# A minibinder along the strand edge of an Aculeata salivary secreted peptide

The surface this binder covers, on a salivary secreted peptide from Aculeata, is built mainly from β-strands. One offers backbone hydrogen-bonding groups flanked by acidic side chains, and another contributes an aromatic patch. The structures and binding outcomes described here all come from prediction, and none has been measured.

Target sequence: MRFRFSAFLLLCAVSLATQEVWECQEDVDDELIWEYVVRRPYRIGGYQEVEADYGPTNARITCIRINSLSDEDNGAAWVTAGGIGYNFVKLKFRSKYSQGLHYRVFVYGRPTPRGLWLF

Starting 70-residue minibinder: QSFSEEFYDRALERFVEILKSEGDEVLYYEREGNVLIAEVRKSDGSIEEKNVKVDENGRFRPGPTIRIKQ

Structure prediction before any mutation:
Amino acid sequence: MRFRFSAFLLLCAVSLATQEVWECQEDVDDELIWEYVVRRPYRIGGYQEVEADYGPTNARITCIRINSLSDEDNGAAWVTAGGIGYNFVKLKFRSKYSQGLHYRVFVYGRPTPRGLWLF
Amino acid sequence: QSFSEEFYDRALERFVEILKSEGDEVLYYEREGNVLIAEVRKSDGSIEEKNVKVDENGRFRPGPTIRIKQ
């Protein structure tokens, strides 16, 4: 019994620590709006912070996937504004001490026909 | 639909000229297909990466702006 609880906690911790993925609503009309990389080389003696702002755009964001491309460099990534349900998103990334950043971000959304129509 | 590679290369040149006209020091620029990418230094010394996509009409659609804190 206790071994199963320990193994379960380790597996959960590993899963949660390796990737930050927002809840995604799967929709047949969802499309990849933007894919980009956030990369900074390591820097001794501190933490690095990067802000990435996307939008406003003519689409409603339905999914944001943030893949860590380095186990050694990356500390945390989170949304500071907007995101799912909005037409914009602001992300913040913070490195581990003396390390860099290396993430790939995918933003999916559903185009807003009225935005294209209102010309 | 899509444009020639020469069209996109000229678009990159226009993008860089716009950034310079806005007072940015352009440190690096490149193109990946219809995506134009530039790293700039702002007047306060901060570094930003600017991204635009050339749409089917040849216009720039803004992409992510990545700001490096200290």
């Amino acid at each position: 019994m206790r071994f199963r609880f320990s193994a379960f906690l380790l597996l959960c911790a590993v899963s949660l620590a390796t990737q930050e993925v927002w809840e995604c609503q799967e929709d047949v009309d969802d499309e990849l709006i933007w894919e980009y990389v956030v990369r900074r080389p390591y820097r001794i003696g501190g933490y690095q912070e990067v802000e990435a702002d996307y939008g406003p755009t003519n689409a409603r964001i339905t999914c944001i996937r943030i893949n860590s491309l380095s186990d050694e460099d990356n500390g945390a990534a989170w949304v500071t504004a907007g995101g799912i349900g909005y037409n914009f998103v602001k992300l913040k990334f913070r490195s581990k001490y003396s390390q860099g950043l290396h993430y790939r971000v995918f933003v999916y959304g559903r185009p807003t026909p009225r935005g294209l129509w209102l010309f | 639909q899509s444009f020639s590679e020469e069209f996109y290369d000229r678009a990159l040149e226009r993008f860089v000229e716009i950034l310079k006209s806005e007072g940015d020091e352009v440190l690096y620029y490149e193109r990946e297909g219809n995506v134009l990418i530039a790293e700039v230094r702002k007047s306060d010394g901060s570094i930003e990466e600017k991204n635009v996509k050339v749409d089917e009409n040849g216009r720039f659609r803004p992409g992510p702006t990545i700001r490096i804190k200290q």

The binder's fourth strand and tail pair with the acidic strand, backbone to backbone: binder Thr65, Arg67 and Lys69 meet target Asp53, Glu51 and Glu49, respectively. Binder Pro64, Ile66 and Ile68 supply side-chain packing alongside. Each mutant is made from, and compared with, the current lead, the best design up to that point.

## The aromatic patch and the tail

Predicted affinity for Lys53Thr is severely compromised. Lys53, on the binder's third strand, lies against target Trp34 and hydrogen-bonds to the backbone of target Ile33. Threonine is probably too short to do both, though the mutant cannot be placed reliably enough to tell.

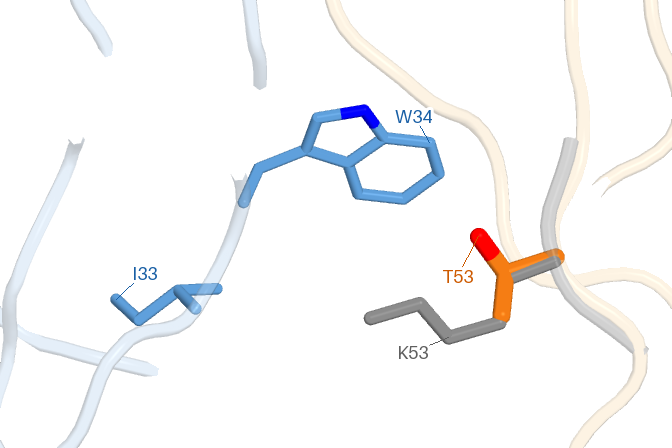
Lys53Thr overlaid on the earlier pose, with the old side chain gray, the new one orange, and target Ile33 and Trp34 blue. Only one of the repeated predictions is pictured each time, with dashes for its possible hydrogen bonds; a bond that most other predictions lack is treated as absent in the text.

Next is Gln70Glu, and the resulting binder is predicted to be about as tight as the current lead. The terminal glutamine only grazes target Arg43, whereas glutamate forms a salt bridge with it. An ion pair at a chain end may gain little over contact with water, and Gln70 stays.

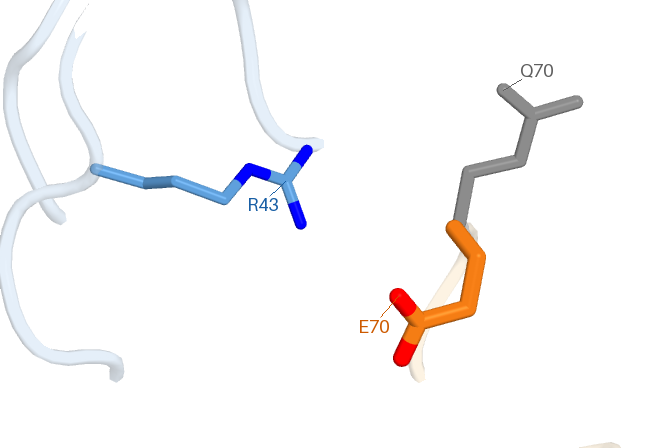
Gln70Glu beside target Arg43.

Introducing Lys69Phe leaves predicted affinity roughly where it was. Phenylalanine keeps the backbone bond and packing with target Glu49 and also leans on target Glu51. The added contact brings no evident benefit, so it is not adopted.

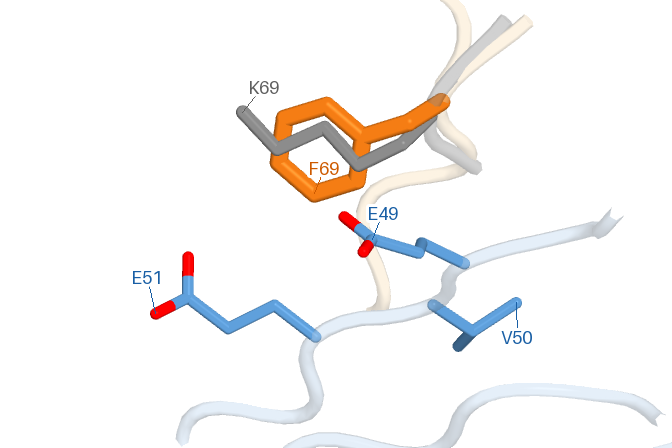
Lys69Phe with target Glu49, Val50 and Glu51.

## The binder's sheet, facing target Trp34 and Asp53

Following Val35Tyr and Arg67Val together, the target is expected to be bound far worse. In the current lead, binder Val35 on the second strand just brushes target Trp34, and binder Arg67 forms a salt bridge with target Asp53. The mutant yields no trustworthy complex. Crowding by tyrosine or loss of the long arginine could be responsible.

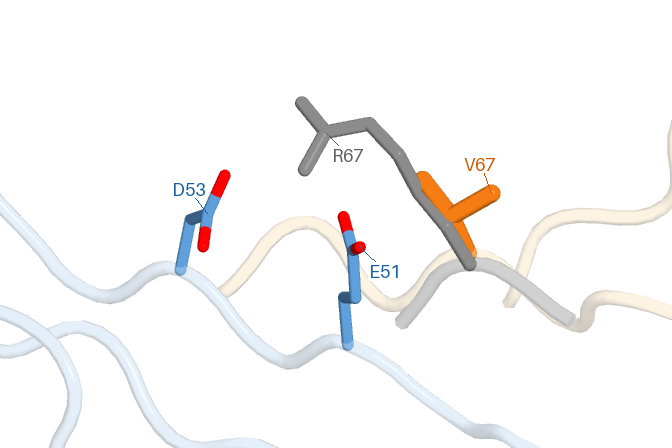
Arg67Val with target Glu51 and Asp53.

Computed affinity for Lys53Ile with Pro64Met is much reduced. Binder Pro64 normally nestles among target Trp34, Tyr36 and Tyr54, and without it and Lys53 the docking becomes uncertain. Isoleucine cannot make lysine's side-chain hydrogen bond, and methionine lacks proline's compact, rigid ring, so either may contribute.

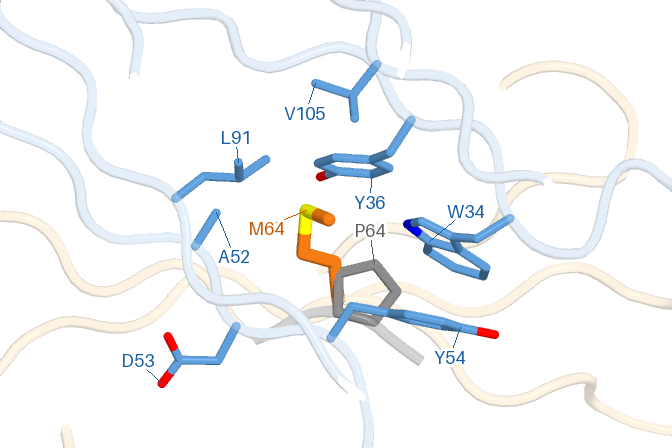
Pro64Met among target residues including Trp34, Tyr36 and Tyr54.

The Arg61Lys mutant is modelled as binding about as tightly as the current lead. This fourth-strand arginine skims target Trp34 and Thr57, while lysine skims only Trp34. A conservative change at such a marginal contact plausibly matters little, and the starting design remains the current lead.

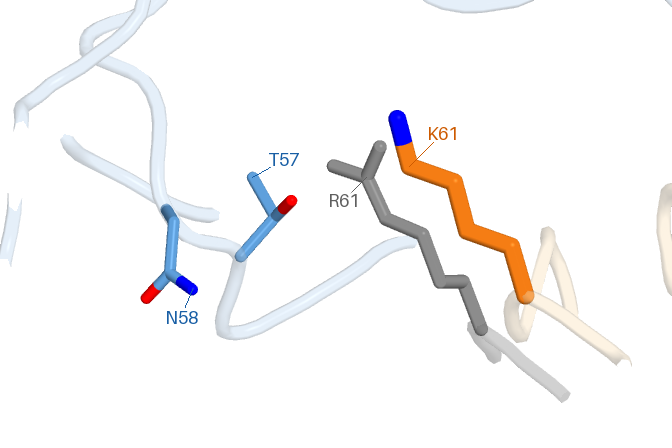
Arg61Lys near target Thr57 and Asn58.

Introducing Asn51His and Arg67Tyr raises predicted affinity, and both are carried forward. On the binder's third strand, His51 rests against target Trp34, which asparagine hardly reached. Binder Tyr67 keeps the backbone bond to target Glu51 and trades the salt bridge for packing against target Glu51 and Asp53.

The neighbours adjust too. Binder Val35 now packs against target Trp34, binder Glu39 forms a salt bridge with target Arg40, and binder Ile66 exchanges target Tyr36 for Val38. Binder Lys69 loses its packing against target Glu49. The new rings may seat the sheet better, but neither can be credited alone.

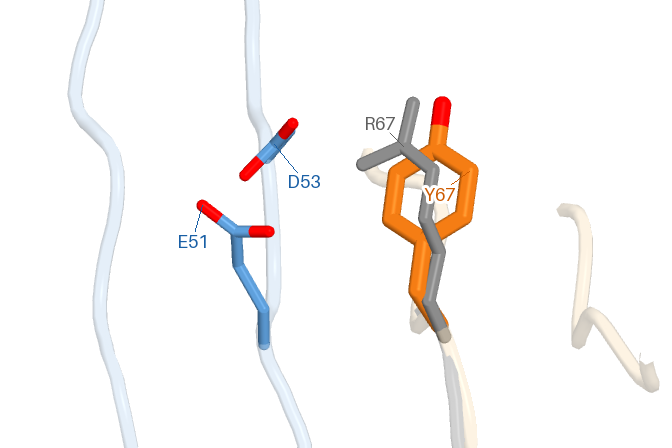
Arg67Tyr with target Glu51 and Asp53.

## The paired strands

Following Thr65Leu, the target is predicted to be held far more weakly than by the current lead. Binder Thr65 pairs with target Asp53 through its backbone, which leucine could also do in principle, yet no dependable binding mode emerges. Threonine's β-branching, which favors extended strands, is one candidate explanation.

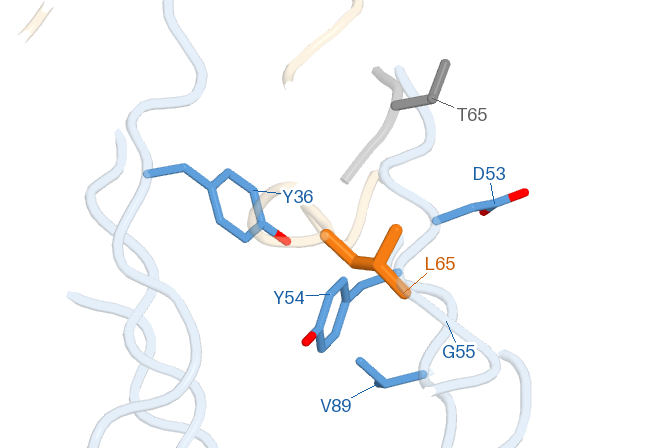
Thr65Leu superimposed on the earlier pose, near target Tyr36, Asp53 and Tyr54.

Modelled affinity for Thr65Ile also drops sharply, and the pairing with target Asp53 can no longer be assigned with confidence. Isoleucine is β-branched, so branching alone is insufficient. Threonine's small size or hydroxyl may matter, but the contacts do not settle it.

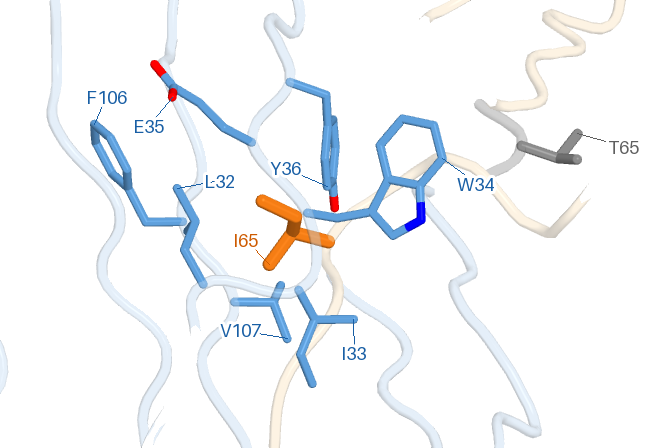
Thr65Ile overlaid on the earlier pose, with target Ile33, Trp34 and Tyr36 among the residues drawn.

With Tyr67Gln, the result is a looser predicted binder than the current lead. Glutamine retains the backbone bond to target Glu51 and adds a hydrogen bond to target Asp53, but loses the ring's packing against both. Broad contact seems worth more here than that polar bond, and Tyr67 stays.

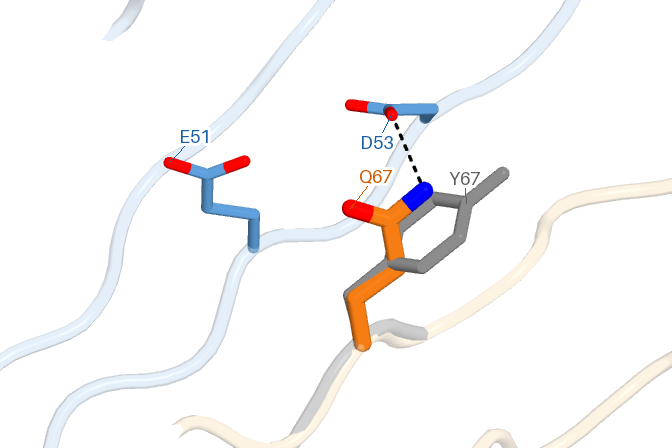
Tyr67Gln beside target Glu51 and Asp53.

Introducing Gly63Met with Ile68Arg greatly lowers expected affinity. Binder Gly63 lies just within reach of target Trp34, Asp53 and Tyr54, while binder Ile68 sits against target Arg40 and Val50. The mutant has no convincing placement. Methionine may crowd the aromatic patch, or arginine may be repelled by target Arg40, and the pair leaves these possibilities unresolved.

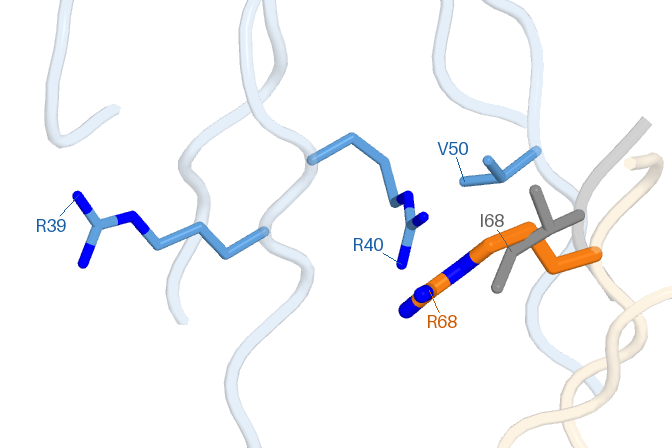
Ile68Arg laid onto the earlier pose, with target Arg39, Arg40 and Val50.

## The tail and the target's loop

Following Gln70Asn, the target is predicted to be bound better, and this mutant becomes the current lead. Where glutamine merely grazed target Arg43, binder Asn70 hydrogen-bonds to it through its own backbone, bonds to the backbone of target Tyr47, and pairs backbone to backbone with target Glu49. Binder Lys69 also gains packing against target Glu49 and Glu51, plus a salt bridge to the latter. The shorter amide appears to help this version of the tail settle.

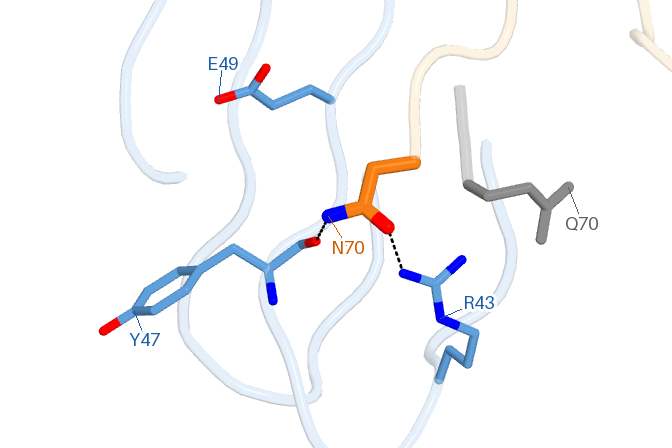
Gln70Asn with target Arg43, Tyr47 and Glu49.

Predicted affinity for Lys69Leu is improved, and the substitution is kept. Leucine preserves the backbone bond to target Glu49 and the packing against Glu49 and Val50. It gives up target Glu51, salt bridge included, and reaches target Lys92. Binder Asn70 now packs against target Gln48 and bonds to the Glu49 backbone through its side chain instead of its main chain.

Leucine probably suits the aliphatic parts of these side chains, and it avoids a positive charge near target Lys92. Phenylalanine gave no gain in an earlier background, so shape or context may count alongside hydrophobicity.

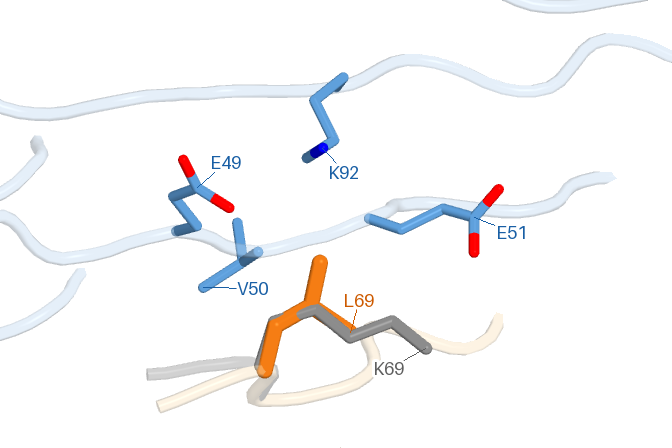
Lys69Leu among target Glu49, Val50, Glu51 and Lys92.

The reversion Asn70Gln gives a binder computed to be about as tight as the current lead. Glutamine loses the contacts with target Arg43, Tyr47 and Gln48, and instead packs and pairs its backbone with target Glu49. Binder Leu69 also loses its packing against target Lys92. Those contacts therefore look dispensable here, and asparagine's earlier advantage seems to depend on its neighbour. Asn70 is retained.

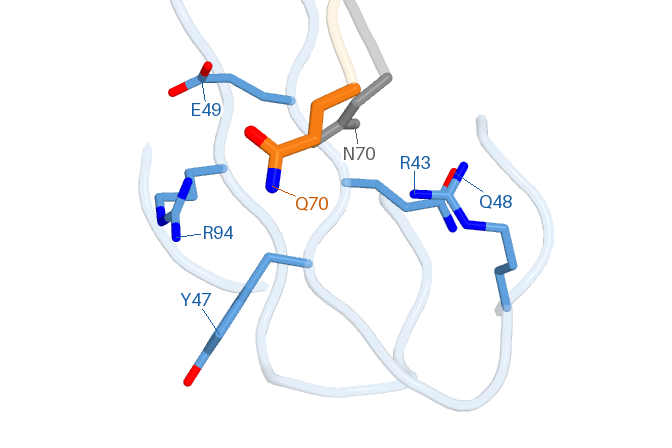
Asn70Gln with target Arg43, Tyr47, Gln48 and Glu49.

## The backbone pairing at target Asp53

Introducing Thr65Asn lowers predicted affinity drastically. Threonine's backbone bond to target Asp53 gives way to an ill-defined complex. Asparagine is fairly small and can hydrogen-bond, so polarity alone does not appear to replace threonine.

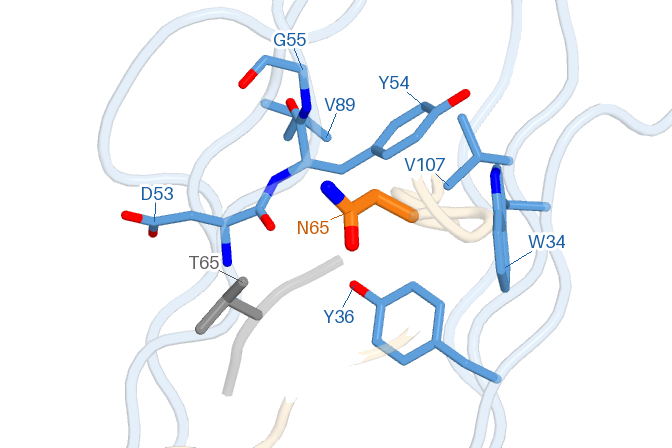
Thr65Asn superimposed on the earlier pose, near target Tyr36, Asp53 and Tyr54.

Following Thr65His, the target is expected to be bound much worse than by the current lead. Again, no reliable arrangement replaces the pairing with target Asp53. Every replacement tried is larger than threonine and lacks its hydroxyl, which could explain the shared result, although the backbone contact itself does not.

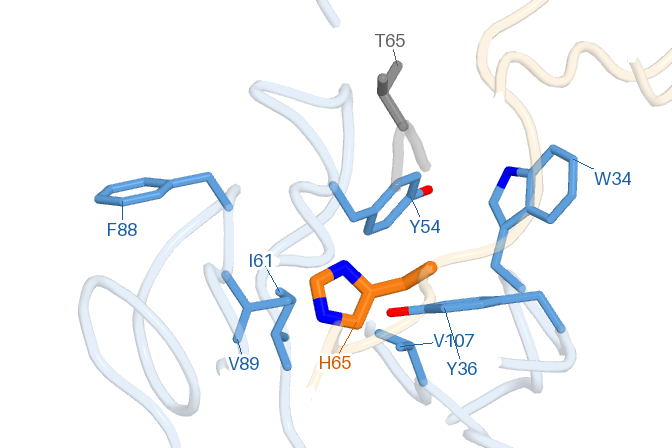
Thr65His overlaid on the earlier pose, with target Trp34, Tyr36 and Tyr54.

## The whole interface

The best design carries Asn51His, Arg67Tyr, Lys69Leu and Gln70Asn. It is predicted to bind far better than the starting design, with a confidently modelled interface.

Final sequence: QSFSEEFYDRALERFVEILKSEGDEVLYYEREGNVLIAEVRKSDGSIEEKHVKVDENGRFRPGPTIYILN

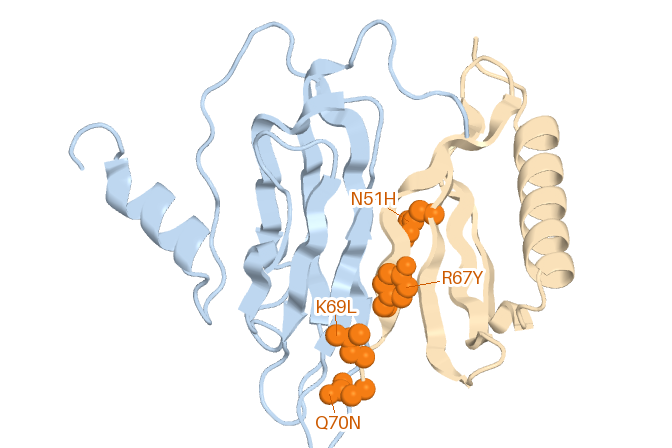
The final complex, with the target pale blue, the binder pale orange and side chains that differ from the start as orange spheres.

The predictions favor a binder that extends the target's sheet, with binder positions 65, 67 and 69 pairing with the backbone of target Asp53, Glu51 and Glu49. They prefer threonine at 65, tyrosine over glutamine at 67, and leucine at 69. Although this target strand is acidic, the best design covers it without salt bridges to it. In between, binder Ile66 packs against target Tyr36, Val38 and Val50, and binder Ile68 against target Arg40, whose charge is met by binder Glu39.

Around target Trp34, the favored arrangement combines the compact, nonpolar Val35 and Pro64 of the binder with its His51 ring and long Lys53, which also reaches the backbone of target Ile33. Binder positions 61 and 70 are more forgiving of similar polar side chains.

The predictions argue against replacing binder Thr65 or shortening Lys53. Less certainly, because these changes came in pairs, they disfavor added bulk at binder positions 35 and 63, methionine at 64, valine at 67 and a positive charge at 68.